Reshaping a minibinder against a RelE/ParE family toxin

The surface this binder covers is a patch of β-strands and a neighbouring helix, hydrophobic in the middle and edged with charged side chains. It belongs to a RelE/ParE family toxin from a type II toxin-antitoxin system of Oenococcus oeni.

Target sequence: MLNFIFPASFNKKWRSLDLNDSDKEDLKYLIANYVKNVPLNDKGQKFPGDVIRKTAGAIKYRYAPSNTNQGKSGSYRIIYFIYSEDGQNVYFLDIYPKNVKENLTDEEENKIKVFIKKFKKELRKRRK

Starting binder, 64 residues: QELEEALAVEPSNPDVDPEEEAIFAILYYFIFLGGGGSSVSMEELLRYARRDPREFLRLIRRRR

Predicted structure:
Amino acid sequence: MLNFIFPASFNKKWRSLDLNDSDKEDLKYLIANYVKNVPLNDKGQKFPGDVIRKTAGAIKYRYAPSNTNQGKSGSYRIIYFIYSEDGQNVYFLDIYPKNVKENLTDEEENKIKVFIKKFKKELRKRRK
Amino acid sequence: QELEEALAVEPSNPDVDPEEEAIFAILYYFIFLGGGGSSVSMEELLRYARRDPREFLRLIRRRR
Repeated sequence: MLNFIFPASFNKKWRSLDLNDSDKEDLKYLIANYVKNVPLNDKGQKFPGDVIRKTAGAIKYRYAPSNTNQGKSGSYRIIYFIYSEDGQNVYFLDIYPKNVKENLTDEEENKIKVFIKKFKKELRKRRK
Repeated sequence: QELEEALAVEPSNPDVDPEEEAIFAILYYFIFLGGGGSSVSMEELLRYARRDPREFLRLIRRRR
């Protein structure tokens, strides 16, 4: 039902933060479990995290790995967005540790907005 | 080669529309990764992805 899409650069950041494949499966499970327990109204609030208002729909999710323990007990921010067609596709955009960045800069938010608006526009243009 | 690696994505389910996935990969590369060093424009890649999205994805899906 949910499809999780990870760009290569996201995966490189993931590994550079000492997160492994088991942690990635943990992340997918946490999101899927949250979604399963919420009504089917698609307003971003059906997905975990907080909508970033100036991005046209990106979500900032506070991720704490369930089984990371020793030396890797930090908390992370994951930026993702959802596109619905017949299923729900979860597109991951970025990850960073909580202590590196409190909020995205205006420039970062604008890039995400430009991306999401362009993505939706391109998909609406196909095959008229 | 390096363009193919920069565009790589890892879908968890093959049911994602190939055109949608291709458009995501192209836009991610040009908007977030700067698109620098590429001799091919974003518009050219978007046109290719619309014409033959499965072939496009076949070229970039080959990461581990």

All structures and binding effects here are computed estimates that experiments would have to confirm.

The binder's second helix lays Phe24, Leu27, Tyr28, Ile31 and Phe32 across the patch. The loop before it follows the target's first strand, and the third helix meets the charged rim. Each trial makes substitutions in the current lead, the best design so far, which is replaced only when a variant improves on it.

Trial 1 grafts R64Q onto the starting design and leaves its predicted grip about the same. Neither arginine nor glutamine at the binder's tail makes lasting contact with the target.

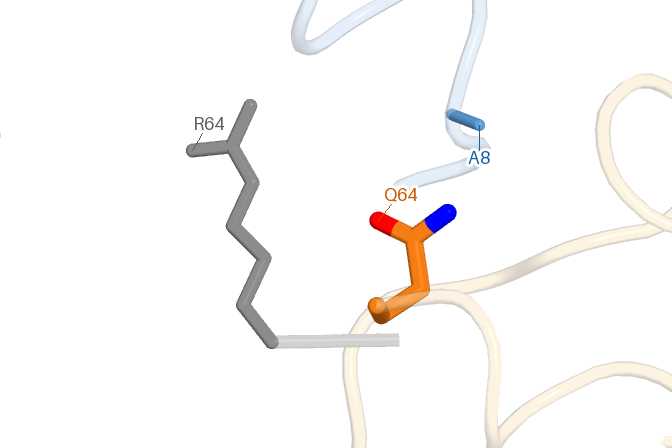
R64Q and target Ala8, with the old side chain gray, the new one orange and target residues blue. The close-ups each come from a single predicted structure, whose polar contacts are dashed; the text counts only contacts that most of the models share.

Trial 2 examines E10P with Y28F, and the computed result is parity with the current lead. Proline, lacking a backbone NH and a charge, gives up the loop's hydrogen bonds to target Phe6 and Asn11 and its salt bridge to Lys24. Binder Phe28 loses tyrosine's hydrogen bonds but keeps its ring against the target.

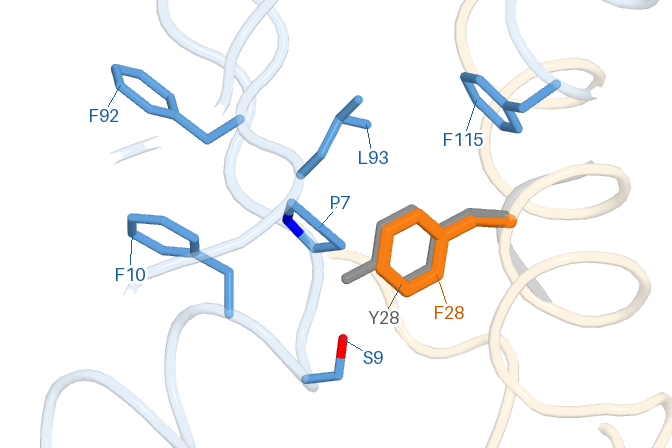
Y28F beside target Pro7, Ser9 and Leu93.

In trial 3, A8K, E20V and I23L probably leave the binder holding just as tightly, by prediction. Binder Lys8 keeps the backbone hydrogen bond to target Ala8. In the second helix, Val20 forfeits hydrogen bonds to target Asn89 and Tyr91 but still touches the latter, while Leu23 loses target Phe119.

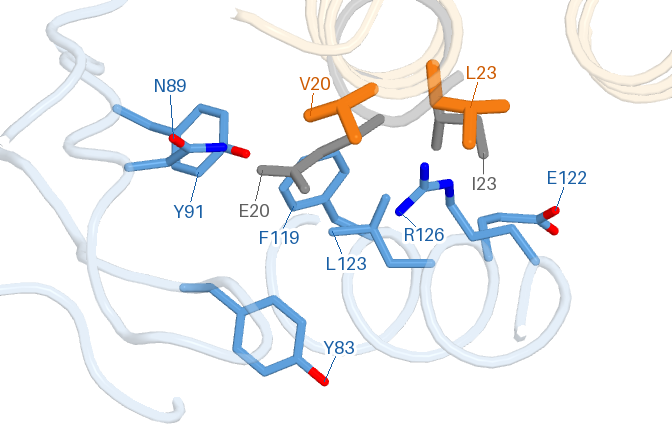
E20V and I23L among target Tyr91, Phe119, Glu122 and Leu123.

The binder with F24Y, in trial 4, is a predicted hit comparable to the current lead. The added hydroxyl bonds to the backbone of target Phe92, but contacts with Phe81 and Leu93 disappear, perhaps an even trade.

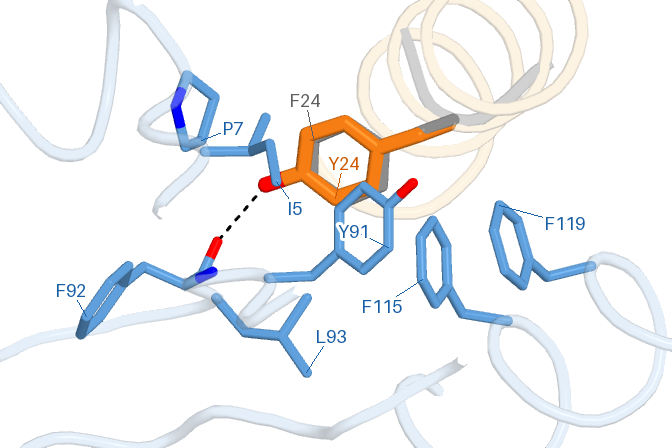
F24Y with target Tyr91, Phe92, Phe115 and Phe119.

When Y28F is modeled alone in trial 5, the complex is essentially unaffected. Hydrogen bonds to target Ser9 and the Leu93 backbone go, while the ring still rests on Pro7 and Leu93. The hydroxyl seems dispensable in this design.

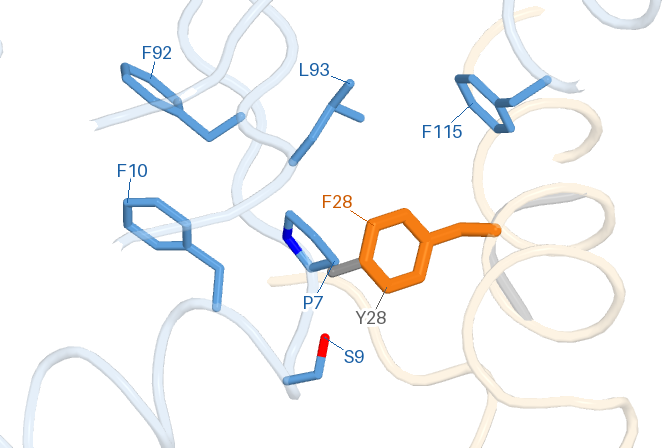
Y28F with target Pro7, Ser9 and Leu93.

The predicted outcome of E10L, S12T and N13L in trial 6 is no real change in binding. The binder shifts position, and its Leu10 makes none of glutamate's contacts. Possibly in compensation, Thr12 forms a backbone hydrogen bond with target Ala8, and Leu13 settles against target Ile5 and Pro7.

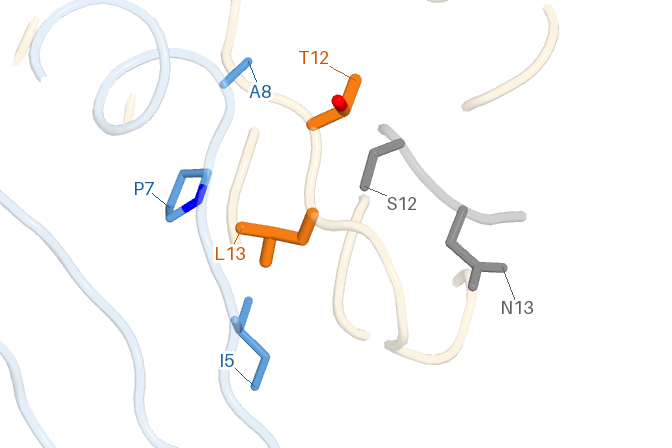
S12T and N13L near target Ile5, Pro7 and Ala8, with the old binder laid onto the new pose.

Grafting E10H and V16H onto the current lead in trial 7 leaves its modeled grip unchanged. Binder His10 retains only the backbone bond to target Phe6, and His16 merely grazes the target. New hydrogen bonds from the loop to target Asn3 may make up the difference.

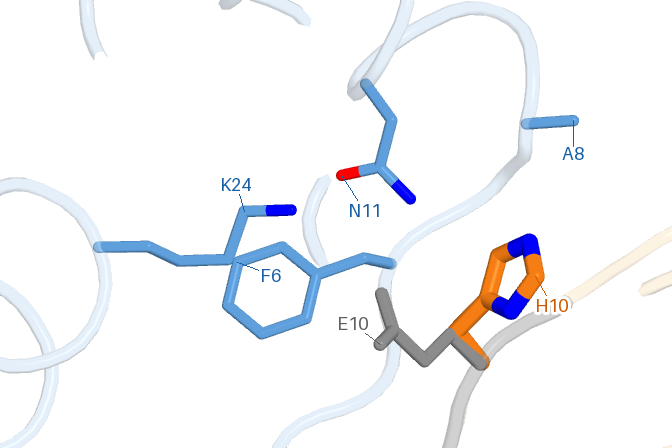
E10H with target Phe6, Asn11 and Lys24.

Trial 8 examines E5D with Y28F, and predicted binding is level with the current lead. Either acid in the first helix only brushes target Ala8, and binder Phe28 again preserves the ring's packing.

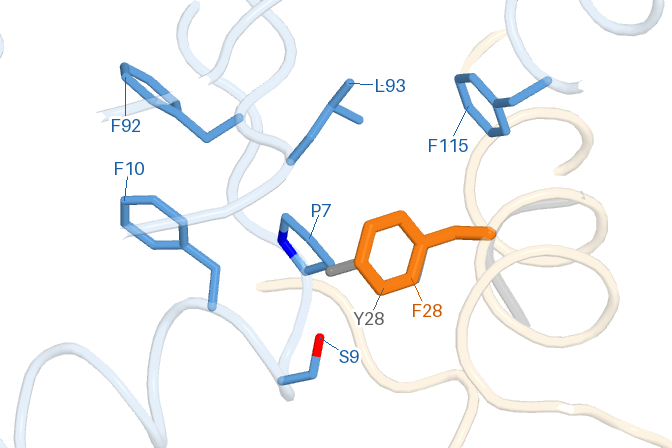
Y28F near target Pro7, Leu93 and Phe115.

In trial 9, L27F, Y28V and R50N are expected to leave the binder holding less tightly. Binder Phe27 keeps leucine's contacts, but the small Val28 no longer reaches target Leu93 or Ser9, and Asn50 in the third helix loses the salt bridge to target Glu122. Either loss could matter, though neither is tested alone.

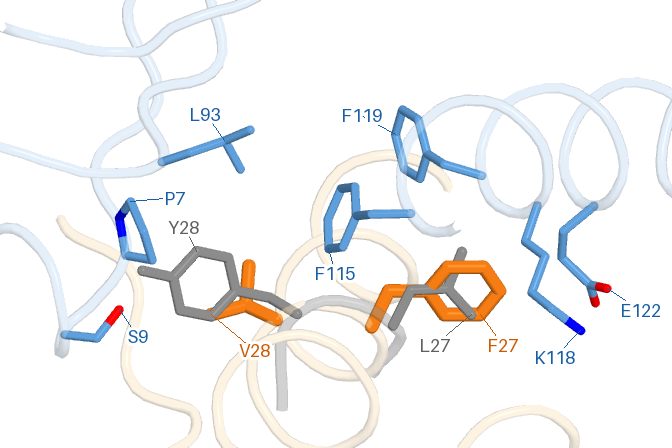
Y28V and L27F among target Pro7, Leu93, Phe115 and Phe119.

The binder with V16F and E19D, in trial 10, is predicted to match the current lead. The larger Phe16 extends from the loop to target Asn89 and Tyr91, and binder Asp19 pairs with target Arg126. Lost packing at binder Asn13 and Glu20 may offset these gains.

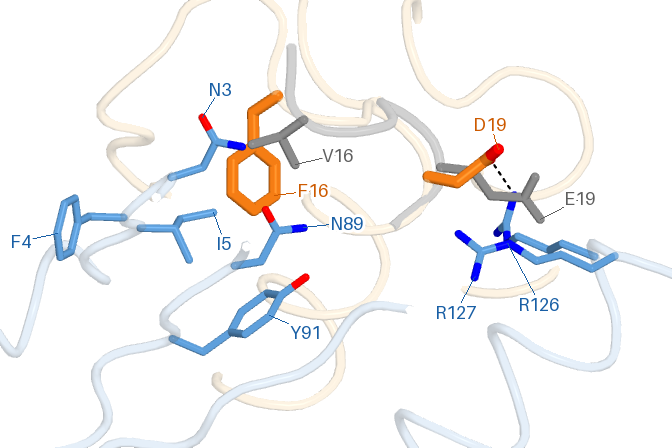
V16F and E19D with target Ile5, Asn89, Tyr91 and Arg126.

When D17R and F32Q are modeled in trial 11, the complex is about as stable as before. The reversed charge in the loop swaps target Arg126 for the acidic Glu85 and Asp86. Binder Gln32 only skims target Ile112 and Phe115, where phenylalanine packed, suggesting that this ring can be spared or compensated for.

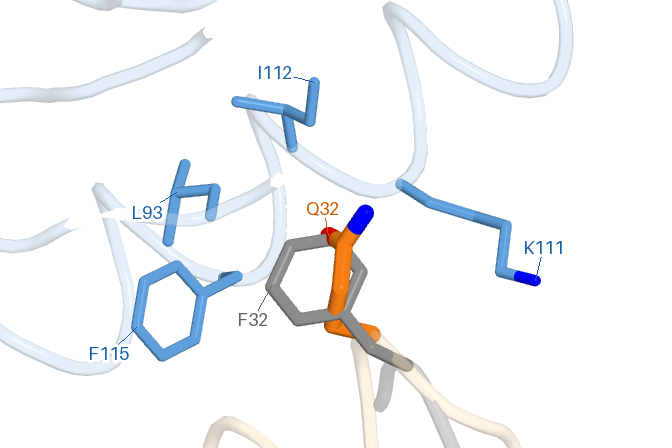
F32Q beside target Lys111, Ile112 and Phe115.

The outcome of E21V, G37D and R64Q in trial 12 is a predicted gain in binding, and all three carry forward. Val21, in the second helix, replaces a charge with a nonpolar group at the fringe of target Ile5 and Tyr91, which may suit that surface. Binder residues 37 and 64 make no stable contact, and R64Q alone was neutral, so the cause remains uncertain.

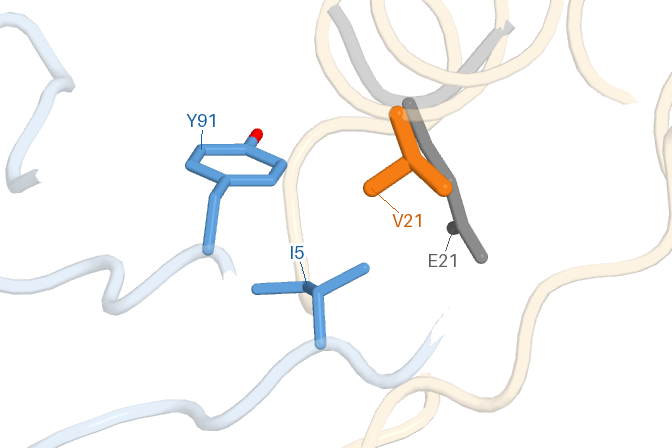
E21V near target Ile5 and Tyr91.

Grafting P11V onto the current lead in trial 13 improves its predicted grip, and the substitution is kept. Proline scarcely reached target Phe4 and Ile5, whereas valine nestles against Ile5. Valine also favors an extended backbone, which plausibly helps this loop lie along the target's strand.

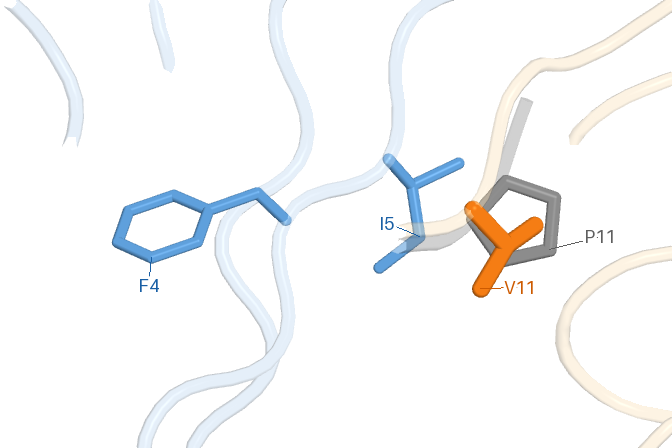
P11V beside target Phe4 and Ile5.

Trial 14 examines A8F, E20I and I23Y, and the computed result is a large loss relative to the current lead. The variant cannot be placed reliably, so its contacts are unknown. Binder Glu20 had bonded to target Asn89 and Tyr91, and Ile23 lay against target Phe119 and Glu122. Trial 3 tolerated changes at these same positions, so the bulky rings are plausible suspects.

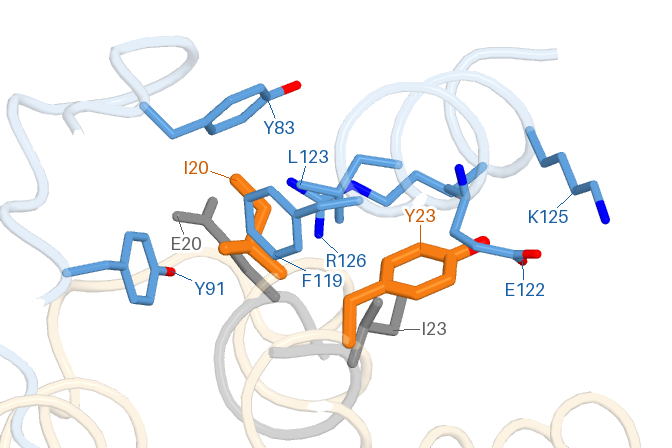
E20I and I23Y laid onto the earlier pose, with target Tyr91, Phe119 and Glu122.

In trial 15, A8L, I23W and I31D probably leave the binder holding far less tightly, according to a prediction that yields no dependable pose. Tryptophan may crowd binder Ile23's place by target Phe119, and aspartate puts a charge where binder Ile31 met target Phe115. The effects of the three cannot be separated.

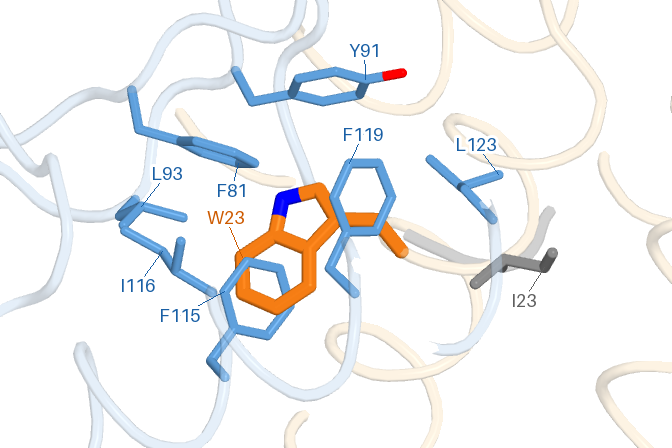
I23W laid onto the earlier pose, with target Tyr91, Phe115 and Phe119.

The binder with D15N and M42E, in trial 16, is a stronger predicted hit than the current lead, and both substitutions stay. In the third helix, Met42 hardly met target Lys118, while glutamate forms a salt bridge with it. That is the likelier explanation, since loop residue 15 has no lasting target contact, but the pair is only tested together.

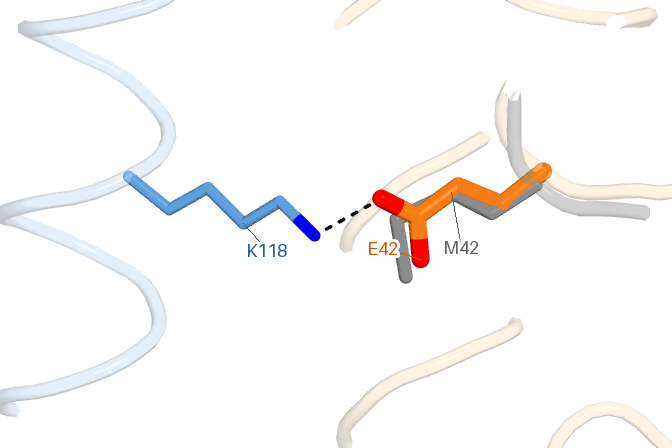
M42E with target Lys118.

When Y28F and S39G are modeled in trial 17, the complex is destabilized. Binder Phe28 again lacks the bonds to target Ser9 and Leu93, a loss tolerated earlier. Loop residue 39 stays off the target, so contacts alone do not explain the result. Glycine may loosen the loop, or the hydroxyl may matter more in this lead.

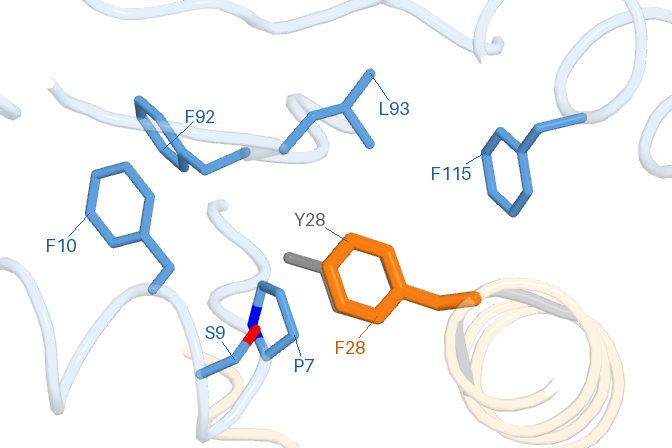
Y28F alongside target Pro7, Ser9 and Leu93.

The outcome of D17Y, V21W and R50E in trial 18 is a predicted loss of binding. Binder Tyr17 trades a salt bridge with target Arg126 for contacts around Asp86, and binder Trp21 adds target Tyr91. Binder Glu50 abandons target Glu122, now a like charge, for Arg126. The new contacts apparently do not repay what is lost.

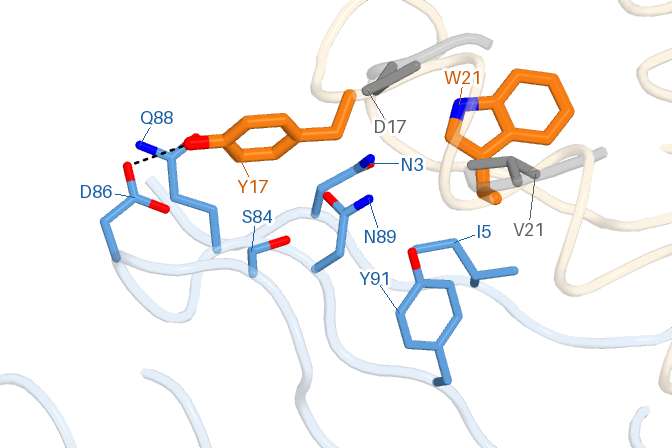
D17Y and V21W among target Ile5, Asp86, Asn89 and Tyr91.

Grafting Q1N and R63V onto the current lead in trial 19 improves its computed grip, and both are kept. They sit at opposite ends of the binder, with no persistent target contact before or after, and binder Ser12 loses its hold on target Phe4. The contacts do not account for this gain.

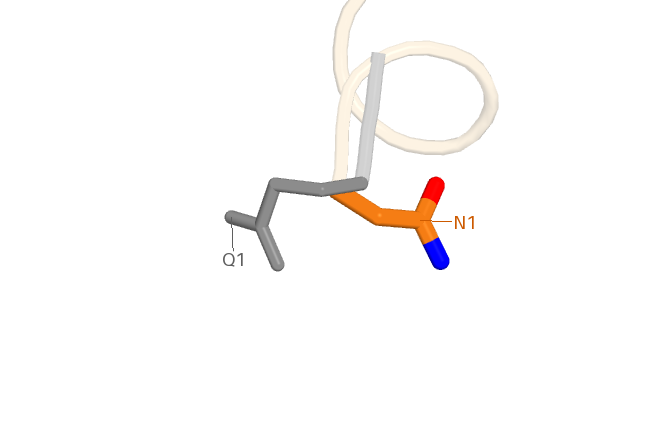
Q1N, with no target residue close enough to draw.

The best design combines Q1N, P11V, D15N, E21V, G37D, M42E, R63V and R64Q. It is predicted to bind far better than the start, with a confidently modeled interface.

Final sequence: NELEEALAVEVSNPNVDPEEVAIFAILYYFIFLGGGDSSVSEEELLRYARRDPREFLRLIRRVQ

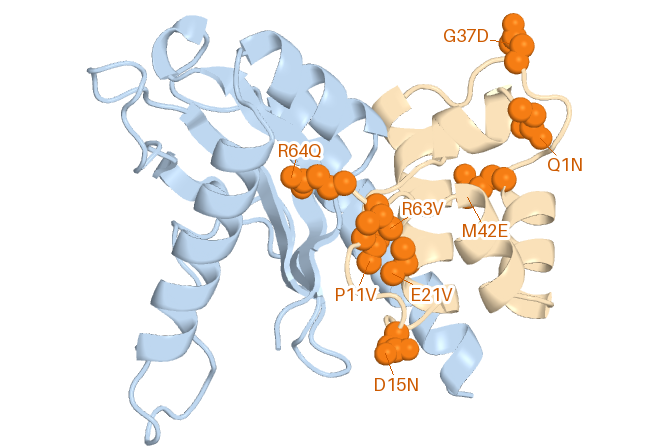
The final complex, with the target pale blue, the binder pale orange and the changed side chains as orange spheres.

The predictions favor a hydrophobic binder helix, with Ile23, Phe24, Leu27, an aromatic residue 28 and Ile31 covering target Pro7, Leu93, Phe115 and Phe119. They also favor valine against target Ile5, most clearly at binder position 11 and possibly at 21. At the rim they favor complementary charges, pairing binder Glu42, Arg50 and Asp17 with target Lys118, Glu122 and Arg126, respectively. The side-chain hydrogen bonds of binder positions 10 and 20 appear more negotiable.

The changes to avoid are inferred from combined substitutions, so they are less certain: large rings at binder position 23, a charge at 31, a small side chain at 28, glycine at 39 and the loss of arginine at 50.